# Antibody variants against acyl carrier protein

The target was bacterial acyl carrier protein.

Target sequence: MAVTKDEVFKKVQAALVDALGVDEEEVTPEATMVGDLGAESIDFLDIVFKLEKGFGIEIPRKELAPEDILTNAEYVKDGKVTPAGITELKKRMPFVNFTKFEANPNVREFSNLLTVGDLCRYVEGKVGAV

Starting antibody Fv, numbered sequentially along each chain: VH: QVQLQESGPGLVKPSETLSLTCTVSGFSVSRFSWHWVRQAPGKGLEWLGVIYYSGFTFYNTPFTSRLTISVDTSKNQFSLKLSSVTAADTAVYYCARMGGGDRDHWGQGTLVTVSS VL: EIVLTQSPDFQSVTPKEKVTITCRASQSVIQYLHWYQQKPDQSPKLLIKHISQPQSGIPSRFSGSGSGTDFTLTINSLEAEDAATYYCQQGNELPLTFGQGTKLEIK

The two are predicted to dock like this:
Amino acid sequence: MAVTKDEVFKKVQAALVDALGVDEEEVTPEATMVGDLGAESIDFLDIVFKLEKGFGIEIPRKELAPEDILTNAEYVKDGKVTPAGITELKKRMPFVNFTKFEANPNVREFSNLLTVGDLCRYVEGKVGAV
Amino acid sequence: QVQLQESGPGLVKPSETLSLTCTVSGFSVSRFSWHWVRQAPGKGLEWLGVIYYSGFTFYNTPFTSRLTISVDTSKNQFSLKLSSVTAADTAVYYCARMGGGDRDHWGQGTLVTVSS
Amino acid sequence: EIVLTQSPDFQSVTPKEKVTITCRASQSVIQYLHWYQQKPDQSPKLLIKHISQPQSGIPSRFSGSGSGTDFTLTINSLEAEDAATYYCQQGNELPLTFGQGTKLEIK
């Protein structure tokens, strides 16, 4: 059965409310996962679990939470993501727009990158939503 | 507003089980994650473990064989059991909801003394 | 396990002075570095989340900075009520860990 984009948003929103303890109204497409909703790195374990169960899909954790890239000295120098790191992030997260982050790739700004809308697009791709 | 309150015995004998309960008000224990942290007298903060509503738990390495964290949704509580205690387990125990802004809340703490 | 090492362990300070507390992580914690304040006989209070984001109600004299493994909490004009122990804490991986604490006393 085809899943609609609205159904994806509703289920994603519910999962984030439960995992992050946020209000439903805080979960908008524009809200950033880390900066606006307060997700910690470890909360992505629970978020991934909820999304896999709710949609019947497999989500490699590294596709949503690229800690292996952001803690790797080859990809982060002096608090900034290297060009090689940017390339790896784009490969890992093609559903995200990196234009702003590329202009000033400070690791501290990573928290403003992944939005709820980006997460919905990721799930839409996994389930073939229409 | 969210409030957390620890309760339980203040004195526990060596080799017995330390048992504490955290009562949550103003927020459902069925959401988010819930933590226990302790502080020995004059010492720093030591994270003990977490439980998520999904049932996922993680205990700090020194405690994996002795610690159990559980949730009672009917009473809106979560609890800690630490078995086989020694004097080294004497501490103030805090329950906490660890998050940013209005989502970061700690109980007042309860001193538990392990002594004969 | 990520070890957080704070410096100094203790500092006696005069009101109005600028105070700097450092936290070094044994490996990168990205942006998941937080600062707590604990006054005597009180529970910890979150001051700064994600390196530099002050929590609601926190005086503007408190600020955080740093990246990767090296982080700083700054109190720009110390007030007497700031006498407390300060802890850094990382949320990048389990187990969550705290620094050993920095105790500030007012002269």

Every structure and effect described here came from computational prediction, and none was measured.

## The heavy-chain loops and the CDR-L2 region

The first step combined H:Phe32Gly in CDR-H1 with L:Glu93Thr in CDR-L3 (H: and L: mark the binder's heavy and light chains, and target residues have no prefix). The pair was predicted to make the binder more potent at binding than the starting design. H:Phe32 had rested against Leu20 and Gly21. Glycine gave that up but kept the main-chain hydrogen bond to Asp18, which needs no side chain. L:Thr93 lost the glutamate's glancing contact with Ile42, while H:Tyr52 settled against Asp43. Neither edit could be credited alone, and both entered the baseline, the best design so far.

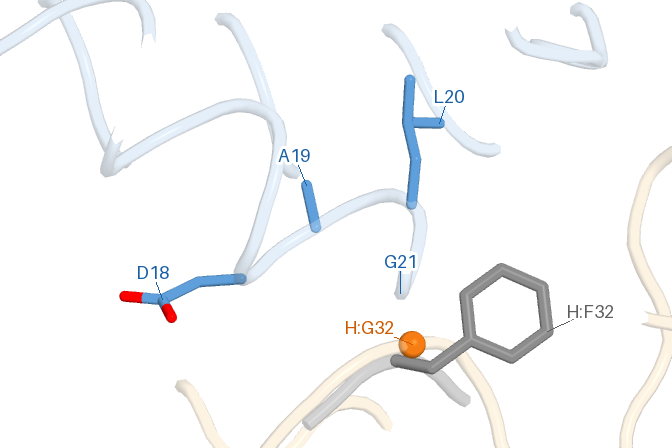
H:Phe32Gly, with the old side chain in gray, the new residue in orange and target residues Asp18 to Gly21 in blue. Here and below, any dashes link polar atoms that lie close in one sampled model; the text follows the consensus of the predictions, so the two can differ.

The next step made H:Ser54Asp and H:Phe56Arg in CDR-H2. With these, engagement of the target was expected to be impaired. H:Ser54 had hydrogen-bonded to Asp46 and touched Phe49, whereas aspartate put a negative charge beside Asp46. H:Arg56 traded the phenylalanine's contact with Leu45 for one with Phe49 and a salt bridge to Asp46. Nearby, H:Tyr53 gained contacts with Asp18 and Lys50, but H:Tyr52 let go of Asp43. Repulsion between the carboxylates may have outweighed the gains, and both edits were dropped.

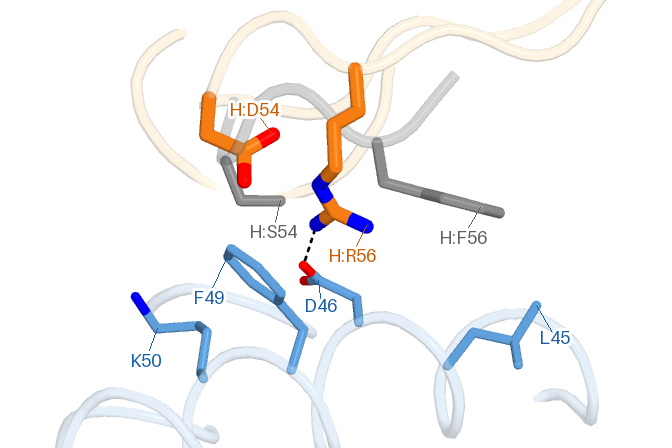
H:Ser54Asp and H:Phe56Arg beside target residues Leu45, Asp46, Phe49 and Lys50.

H:Ser33Tyr in CDR-H1 was then paired with the framework edit L:Lys49Ser. This variant was predicted to bind far more loosely. It could not be placed reliably on the target, so only the old contacts offered clues. H:Ser33 had just grazed Ala19 and Asp43, where a tyrosine might not fit, and L:Lys49 had formed a salt bridge with Glu40 that serine cannot make. Either edit could have been responsible, and neither was kept.

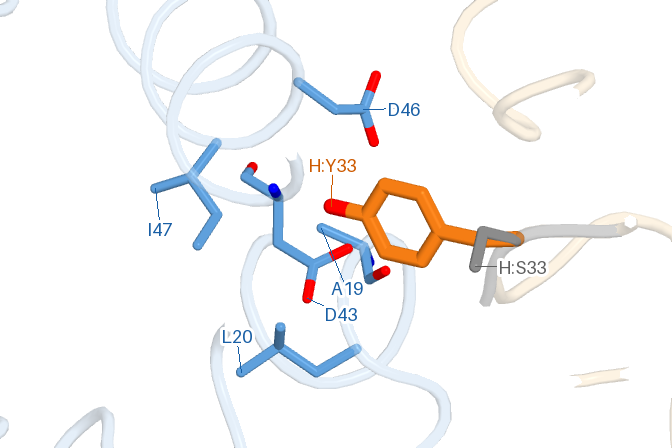
H:Ser33Tyr laid onto the earlier design's pose, near target residues Ala19, Leu20, Asp43 and Asp46.

L:Ser52Glu, in CDR-L2, was computed to leave binding about as potent as the baseline's. The serine's hydrogen bond to Arg108 became a salt bridge, but the new carboxylate also lay near Glu109, and L:His50 lost contact with Val34. Attraction and repulsion plausibly cancelled on this patch of mixed charge. The serine stayed.

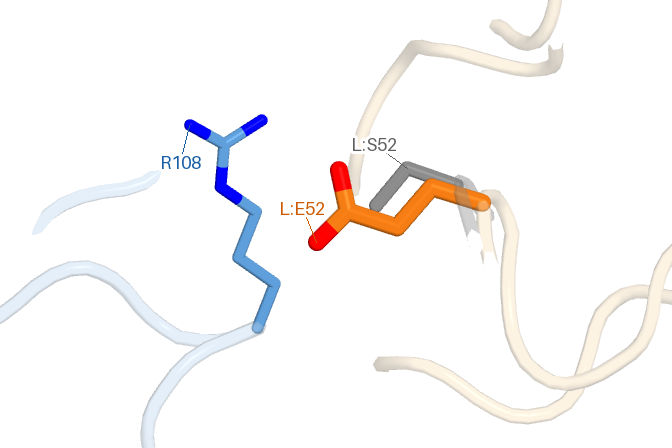
L:Ser52Glu next to target residue Arg108.

The following step restored the CDR-H1 phenylalanine with H:Gly32Phe and removed a CDR-H2 hydroxyl with H:Tyr52Phe. Predicted engagement was severely impaired, and no trustworthy binding geometry emerged. In the baseline, H:Gly32 bonded to the Asp18 backbone, while H:Tyr52 lay against Asp43 and Asp46 and hydrogen-bonded to the former. Keeping a ring beside those acids without its hydroxyl may have been costly, but that could not be separated from undoing the glycine. Both edits were discarded.

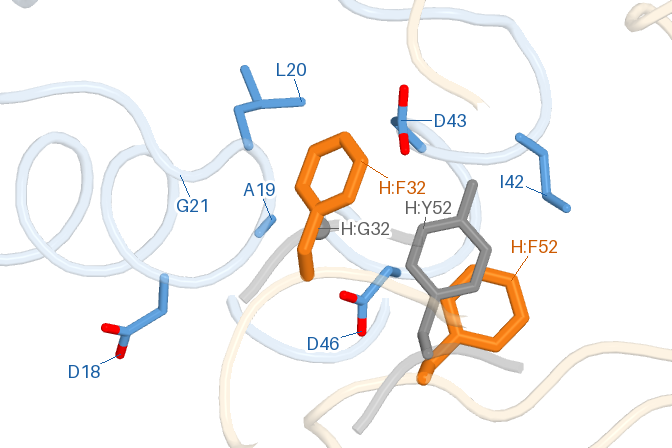
H:Gly32Phe and H:Tyr52Phe with target residues Asp18 to Gly21, Ile42, Asp43 and Asp46.

## CDR-H3 and the light-chain face

Once H:Arg103Val was introduced into CDR-H3, the binder was modelled to hold the target more loosely. The arginine had touched Val22, formed a salt bridge with Glu26 and donated a hydrogen bond to the Leu37 backbone. Valine, short and nonpolar, made no lasting contact. H:Gly101 picked up a main-chain bond to Leu37, apparently too little to make up for the lost reach, and the baseline kept its arginine.

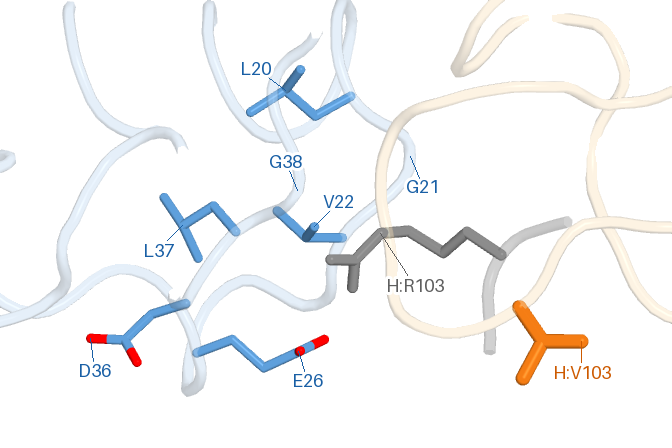
H:Arg103Val near target residues Val22, Glu26, Leu37 and Gly38.

L:Gln31Tyr, in CDR-L1, was predicted to render binding more potent. Glutamine had touched only Ser111, while tyrosine spread across Val34, Val107, Phe110 and Ser111. These helical residues form a largely nonpolar patch, which a broad aromatic ring probably covered better than a polar amide could. L:Ile51 also came against Arg108, and L:Gln53 bonded to the Gly35 backbone. The edit joined the baseline.

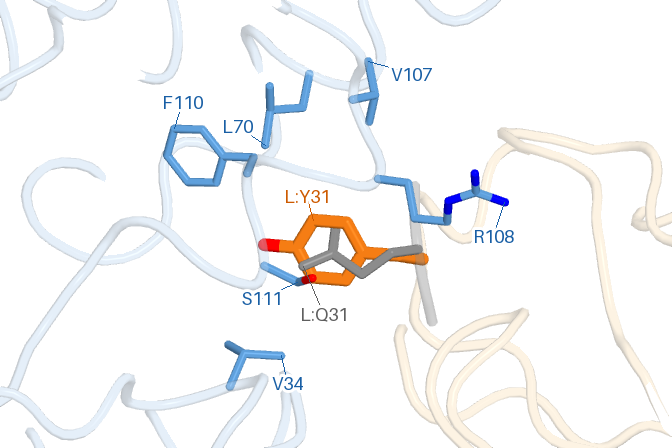
L:Gln31Tyr among target residues Val34, Val107, Phe110 and Ser111.

With L:Pro54Leu in CDR-L2, engagement was expected to be essentially preserved. Neither proline nor leucine made a persistent contact with the target, which likely explains the indifference. A hydrogen bond from L:Ser52 to Arg108 appeared without evident benefit, and the edit was not carried forward.

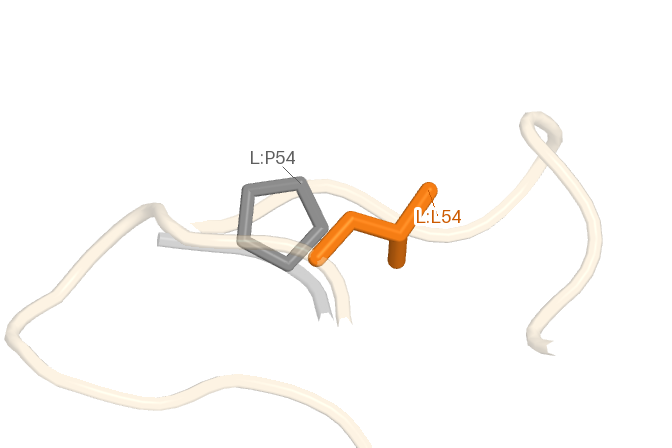
L:Pro54Leu, with no target residue close enough to be drawn.

## CDR-H1 and the CDR-L1 flank

The next step joined H:Gly32Lys in CDR-H1 to L:Tyr31Asn in CDR-L1. The resulting variant was computed to bind much more loosely. Asparagine hydrogen-bonded to Ser111 and the Arg108 backbone but abandoned Val34, Val107 and Phe110. Lysine kept the Asp18 backbone bond and leaned on Leu20 and Gly21, while H:Arg97 lost its bond to Gly21 and H:Arg103 lost Val22 and Glu26. Uncovering the nonpolar patch and disturbing CDR-H3 may both have contributed. The baseline stood.

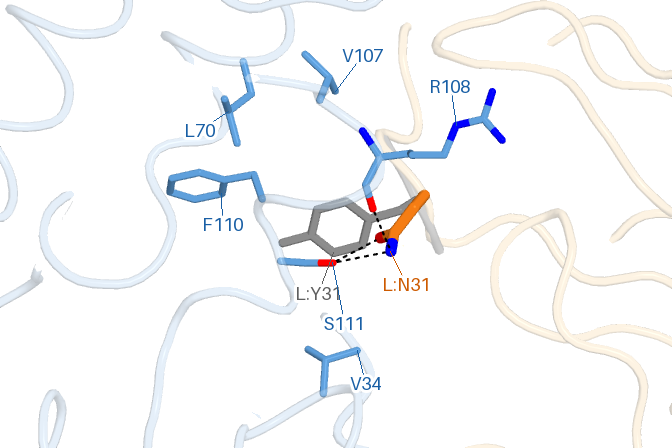
L:Tyr31Asn facing target residues Val34, Val107, Arg108, Phe110 and Ser111.

L:Ser28Arg in CDR-L1 and L:Asn92Tyr in CDR-L3 together left predicted binding potency about equal to the baseline's. Arginine retained the contact with Thr71 and extended to Ala73. Tyrosine kept the backbone hydrogen bond to Ser41 and added contacts with Glu67 and Thr71. The contacts did not explain why this extra coverage brought no gain, and neither edit was adopted.

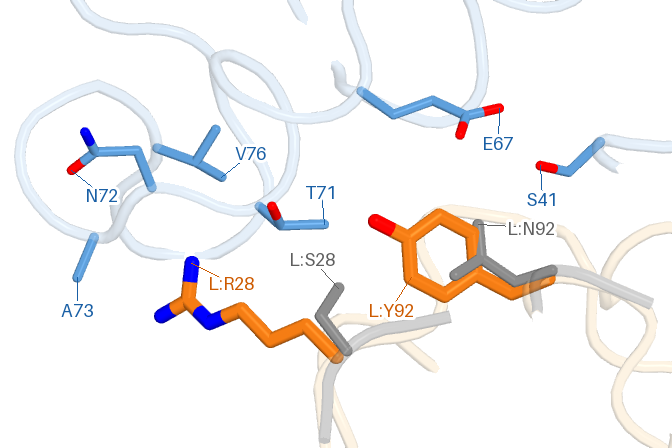
L:Asn92Tyr and L:Ser28Arg with target residues Ser41, Glu67, Thr71 and Ala73.

When the binder took on the adjacent CDR-H1 edits H:Arg31Asn and H:Gly32Arg, its modelled engagement was impaired. H:Asn31 touched Asp18 where the arginine had touched Val17. H:Arg32 kept the Asp18 bond, pressed against Leu20 and Gly21, bonded to the Leu20 backbone and formed a salt bridge with Asp43. H:Tyr52 also gained a bond to the Ile42 backbone.

However, H:Arg97 again lost Gly21, and H:Arg103 lost Val22 and Leu37. As with lysine, a long side chain replacing H:Gly32 seemed to compete with CDR-H3 for the same stretch of target, although a second edit was present each time. The pair was set aside.

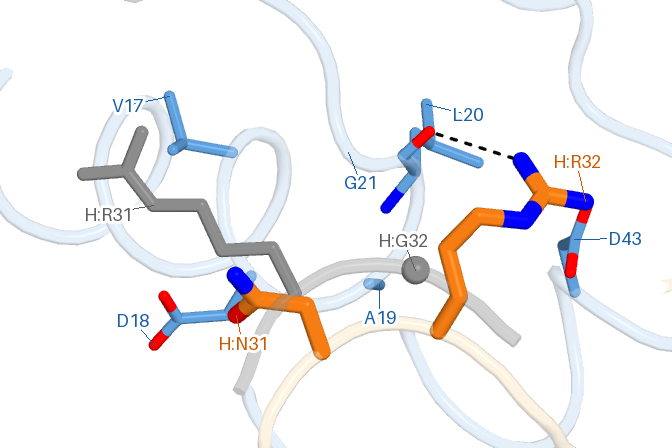
H:Gly32Arg and H:Arg31Asn beside target residues Val17 to Gly21 and Asp43.

## The heavy chain around Asp18, Glu40 and Asp46

Once H:Tyr52Leu was made in CDR-H2, the binder was predicted to bind more tightly. Leucine gave up the tyrosine's contact and hydrogen bond with Asp43, stayed against Asp46 and reached Ile42. Its neighbor H:Tyr53 gained contacts with Asp18 and Ala19, plus a backbone hydrogen bond to Asp46. The Asp43 bond was therefore dispensable here, despite the earlier result with phenylalanine. Perhaps the smaller leucine let the loop settle in a way that neither ring allowed. This variant became the baseline.

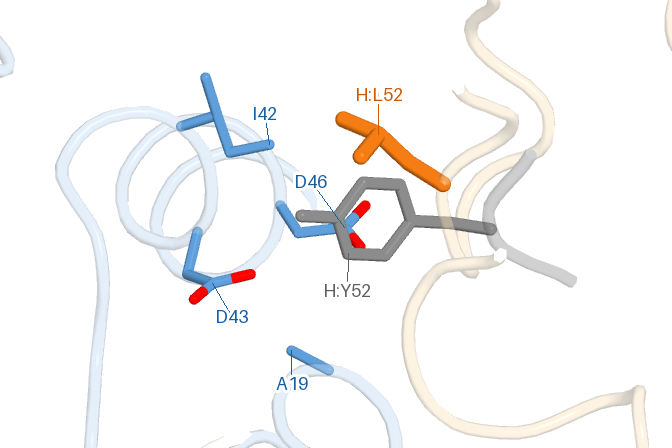
H:Tyr52Leu near target residues Ala19, Ile42, Asp43 and Asp46.

H:Arg103Tyr, in CDR-H3, was computed to leave the binder about equally potent at binding. Tyrosine exchanged the arginine's contacts at Val22, Glu26 and Leu37 for a place against Gly38 and Glu40, hydrogen-bonding to the latter. H:Arg97 and H:Gly101 gained bonds to the Leu20 backbone, and H:Gly100 gained one to that of Gly38. Meanwhile, L:Lys49 lost its salt bridge to Glu40, L:His50 lost Gly38 and L:Gln53 lost Gly35. Unlike valine, tyrosine appeared to offer an even trade. The baseline did not change.

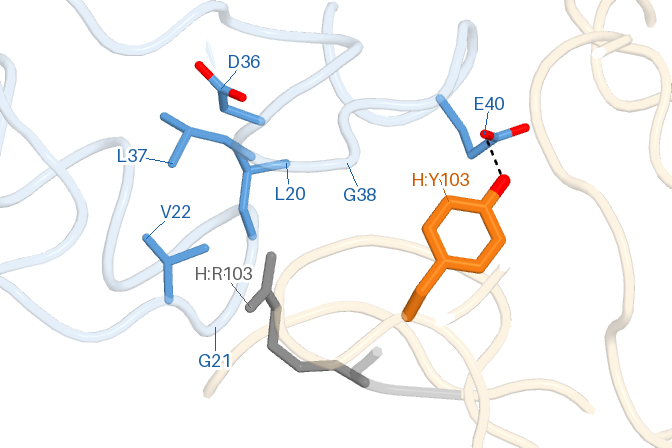
H:Arg103Tyr with target residues Leu20, Val22, Leu37, Gly38 and Glu40.

With H:Tyr53Phe in CDR-H2, engagement was expected to stay about the same. Removing the hydroxyl cost hydrogen bonds to Asp18 and Lys50, and the Ala19 contact went too. The ring still lay against Asp18, Asp46 and Lys50, and the backbone bond to Asp46 survived. The hydroxyl's bonds thus seemed to be worth little overall, as is common where water can substitute. The edit was not kept.

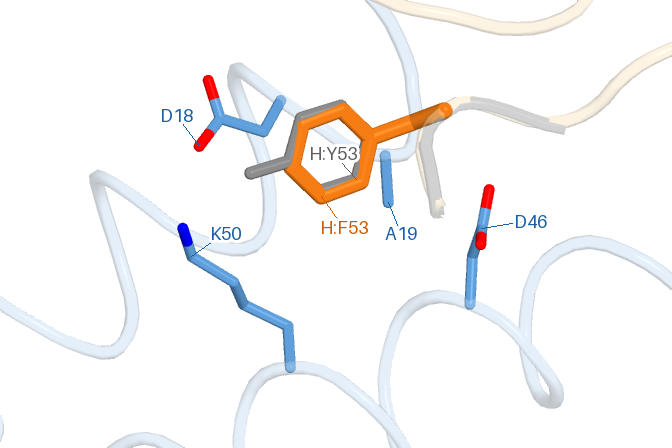
H:Tyr53Phe among target residues Asp18, Ala19, Asp46 and Lys50.

Another step combined H:Tyr53Ser in CDR-H2 with H:Arg103Tyr in CDR-H3. With both in place, the binder was modelled to grip the target more tightly. Serine gave up the ring's packing but kept the backbone bond to Asp46, and it hydrogen-bonded to Asp46, Lys50 and the Asp18 backbone. H:Tyr103 again met Gly38 and Glu40, with the same new CDR-H3 bonds to the target's main chain. L:Lys49, L:His50 and L:Ile51 lost Glu40, Gly38 and Arg108, respectively.

Because H:Arg103Tyr alone had been neutral, the serine appeared to make the difference, perhaps by fitting a compact hydroxyl among the charged residues. Whether it would help without H:Tyr103 was untested. Both edits entered the baseline.

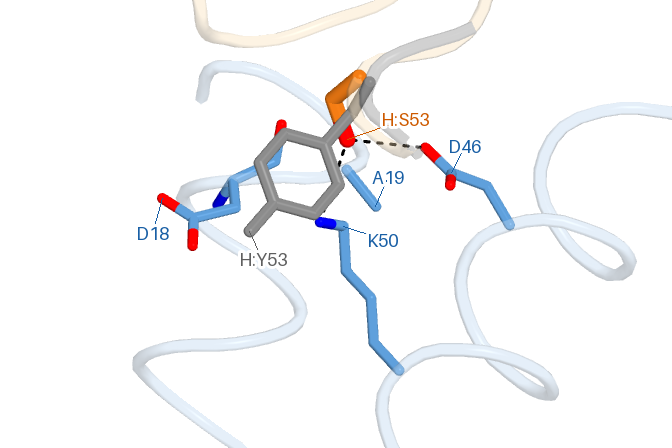
H:Tyr53Ser among target residues Asp18, Ala19, Asp46 and Lys50.

H:Phe27Thr, in CDR-H1, was predicted to leave binding potency roughly unchanged. Phenylalanine had touched Gly21, whereas threonine had no consistent partner, and the bond from H:Arg97 to the Gly21 backbone also disappeared. Those contacts apparently mattered little in this background. The phenylalanine remained.

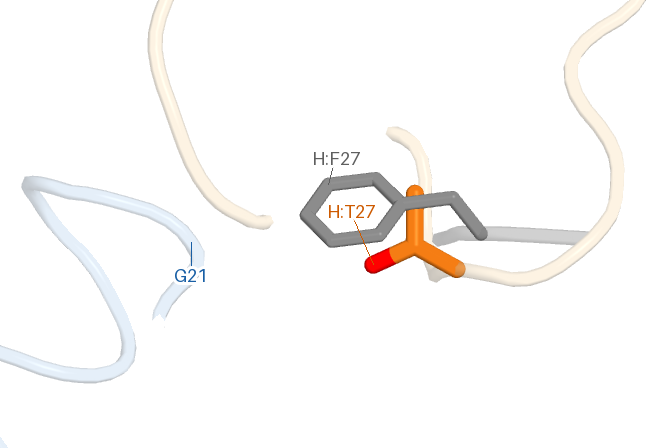
H:Phe27Thr beside target residue Gly21.

## The interface as a whole

The best design carried H:Phe32Gly, H:Tyr52Leu, H:Tyr53Ser, H:Arg103Tyr, L:Gln31Tyr and L:Glu93Thr. It was predicted to bind far better than the start, with a confidently modelled interface.

Final sequence: VH: QVQLQESGPGLVKPSETLSLTCTVSGFSVSRGSWHWVRQAPGKGLEWLGVILSSGFTFYNTPFTSRLTISVDTSKNQFSLKLSSVTAADTAVYYCARMGGGDYDHWGQGTLVTVSS VL: EIVLTQSPDFQSVTPKEKVTITCRASQSVIYYLHWYQQKPDQSPKLLIKHISQPQSGIPSRFSGSGSGTDFTLTINSLEAEDAATYYCQQGNTLPLTFGQGTKLEIK

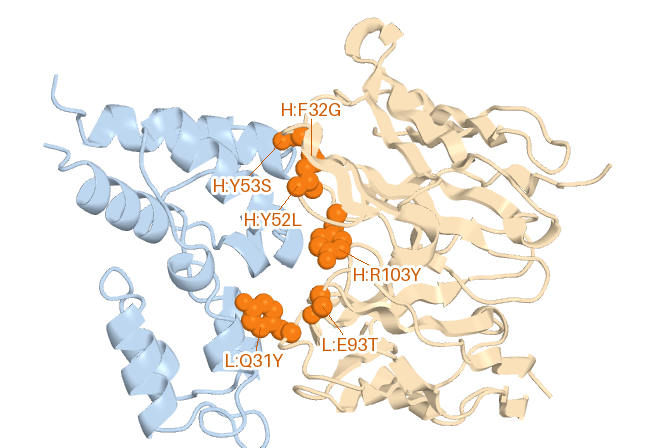
The whole final complex, with the target in pale blue, the binder in pale orange and side chains that differ from the start as orange spheres.

On the light chain, the predictions favored an aromatic ring, L:Tyr31, over the patch formed by Val34, Val107 and Phe110. In CDR-H2 they favored a medium aliphatic residue, H:Leu52, followed by small, neutral hydrogen-bonding residues, H:Ser53 and H:Ser54, around Asp46. Unedited H:Val50, H:Phe58 and L:Leu94 supplied nonpolar cover for Ile42 and Leu45.

In CDR-H3, either H:Arg103 or H:Tyr103 offered suitable reach and a polar tip, the tyrosine joining L:His34 and L:His50 in bonding to Glu40. In CDR-H1, designs with H:Gly32, bonding to Asp18 through the main chain alone, ranked above those with bulkier residues, though always in paired edits.

The predictions argued against a short nonpolar residue such as H:Val103. Less certainly, since the edits came in pairs, they also disfavored bulk in place of H:Gly32 or H:Ser33, an acid beside Asp46, phenylalanine as H:Phe52, and a small polar replacement for L:Tyr31.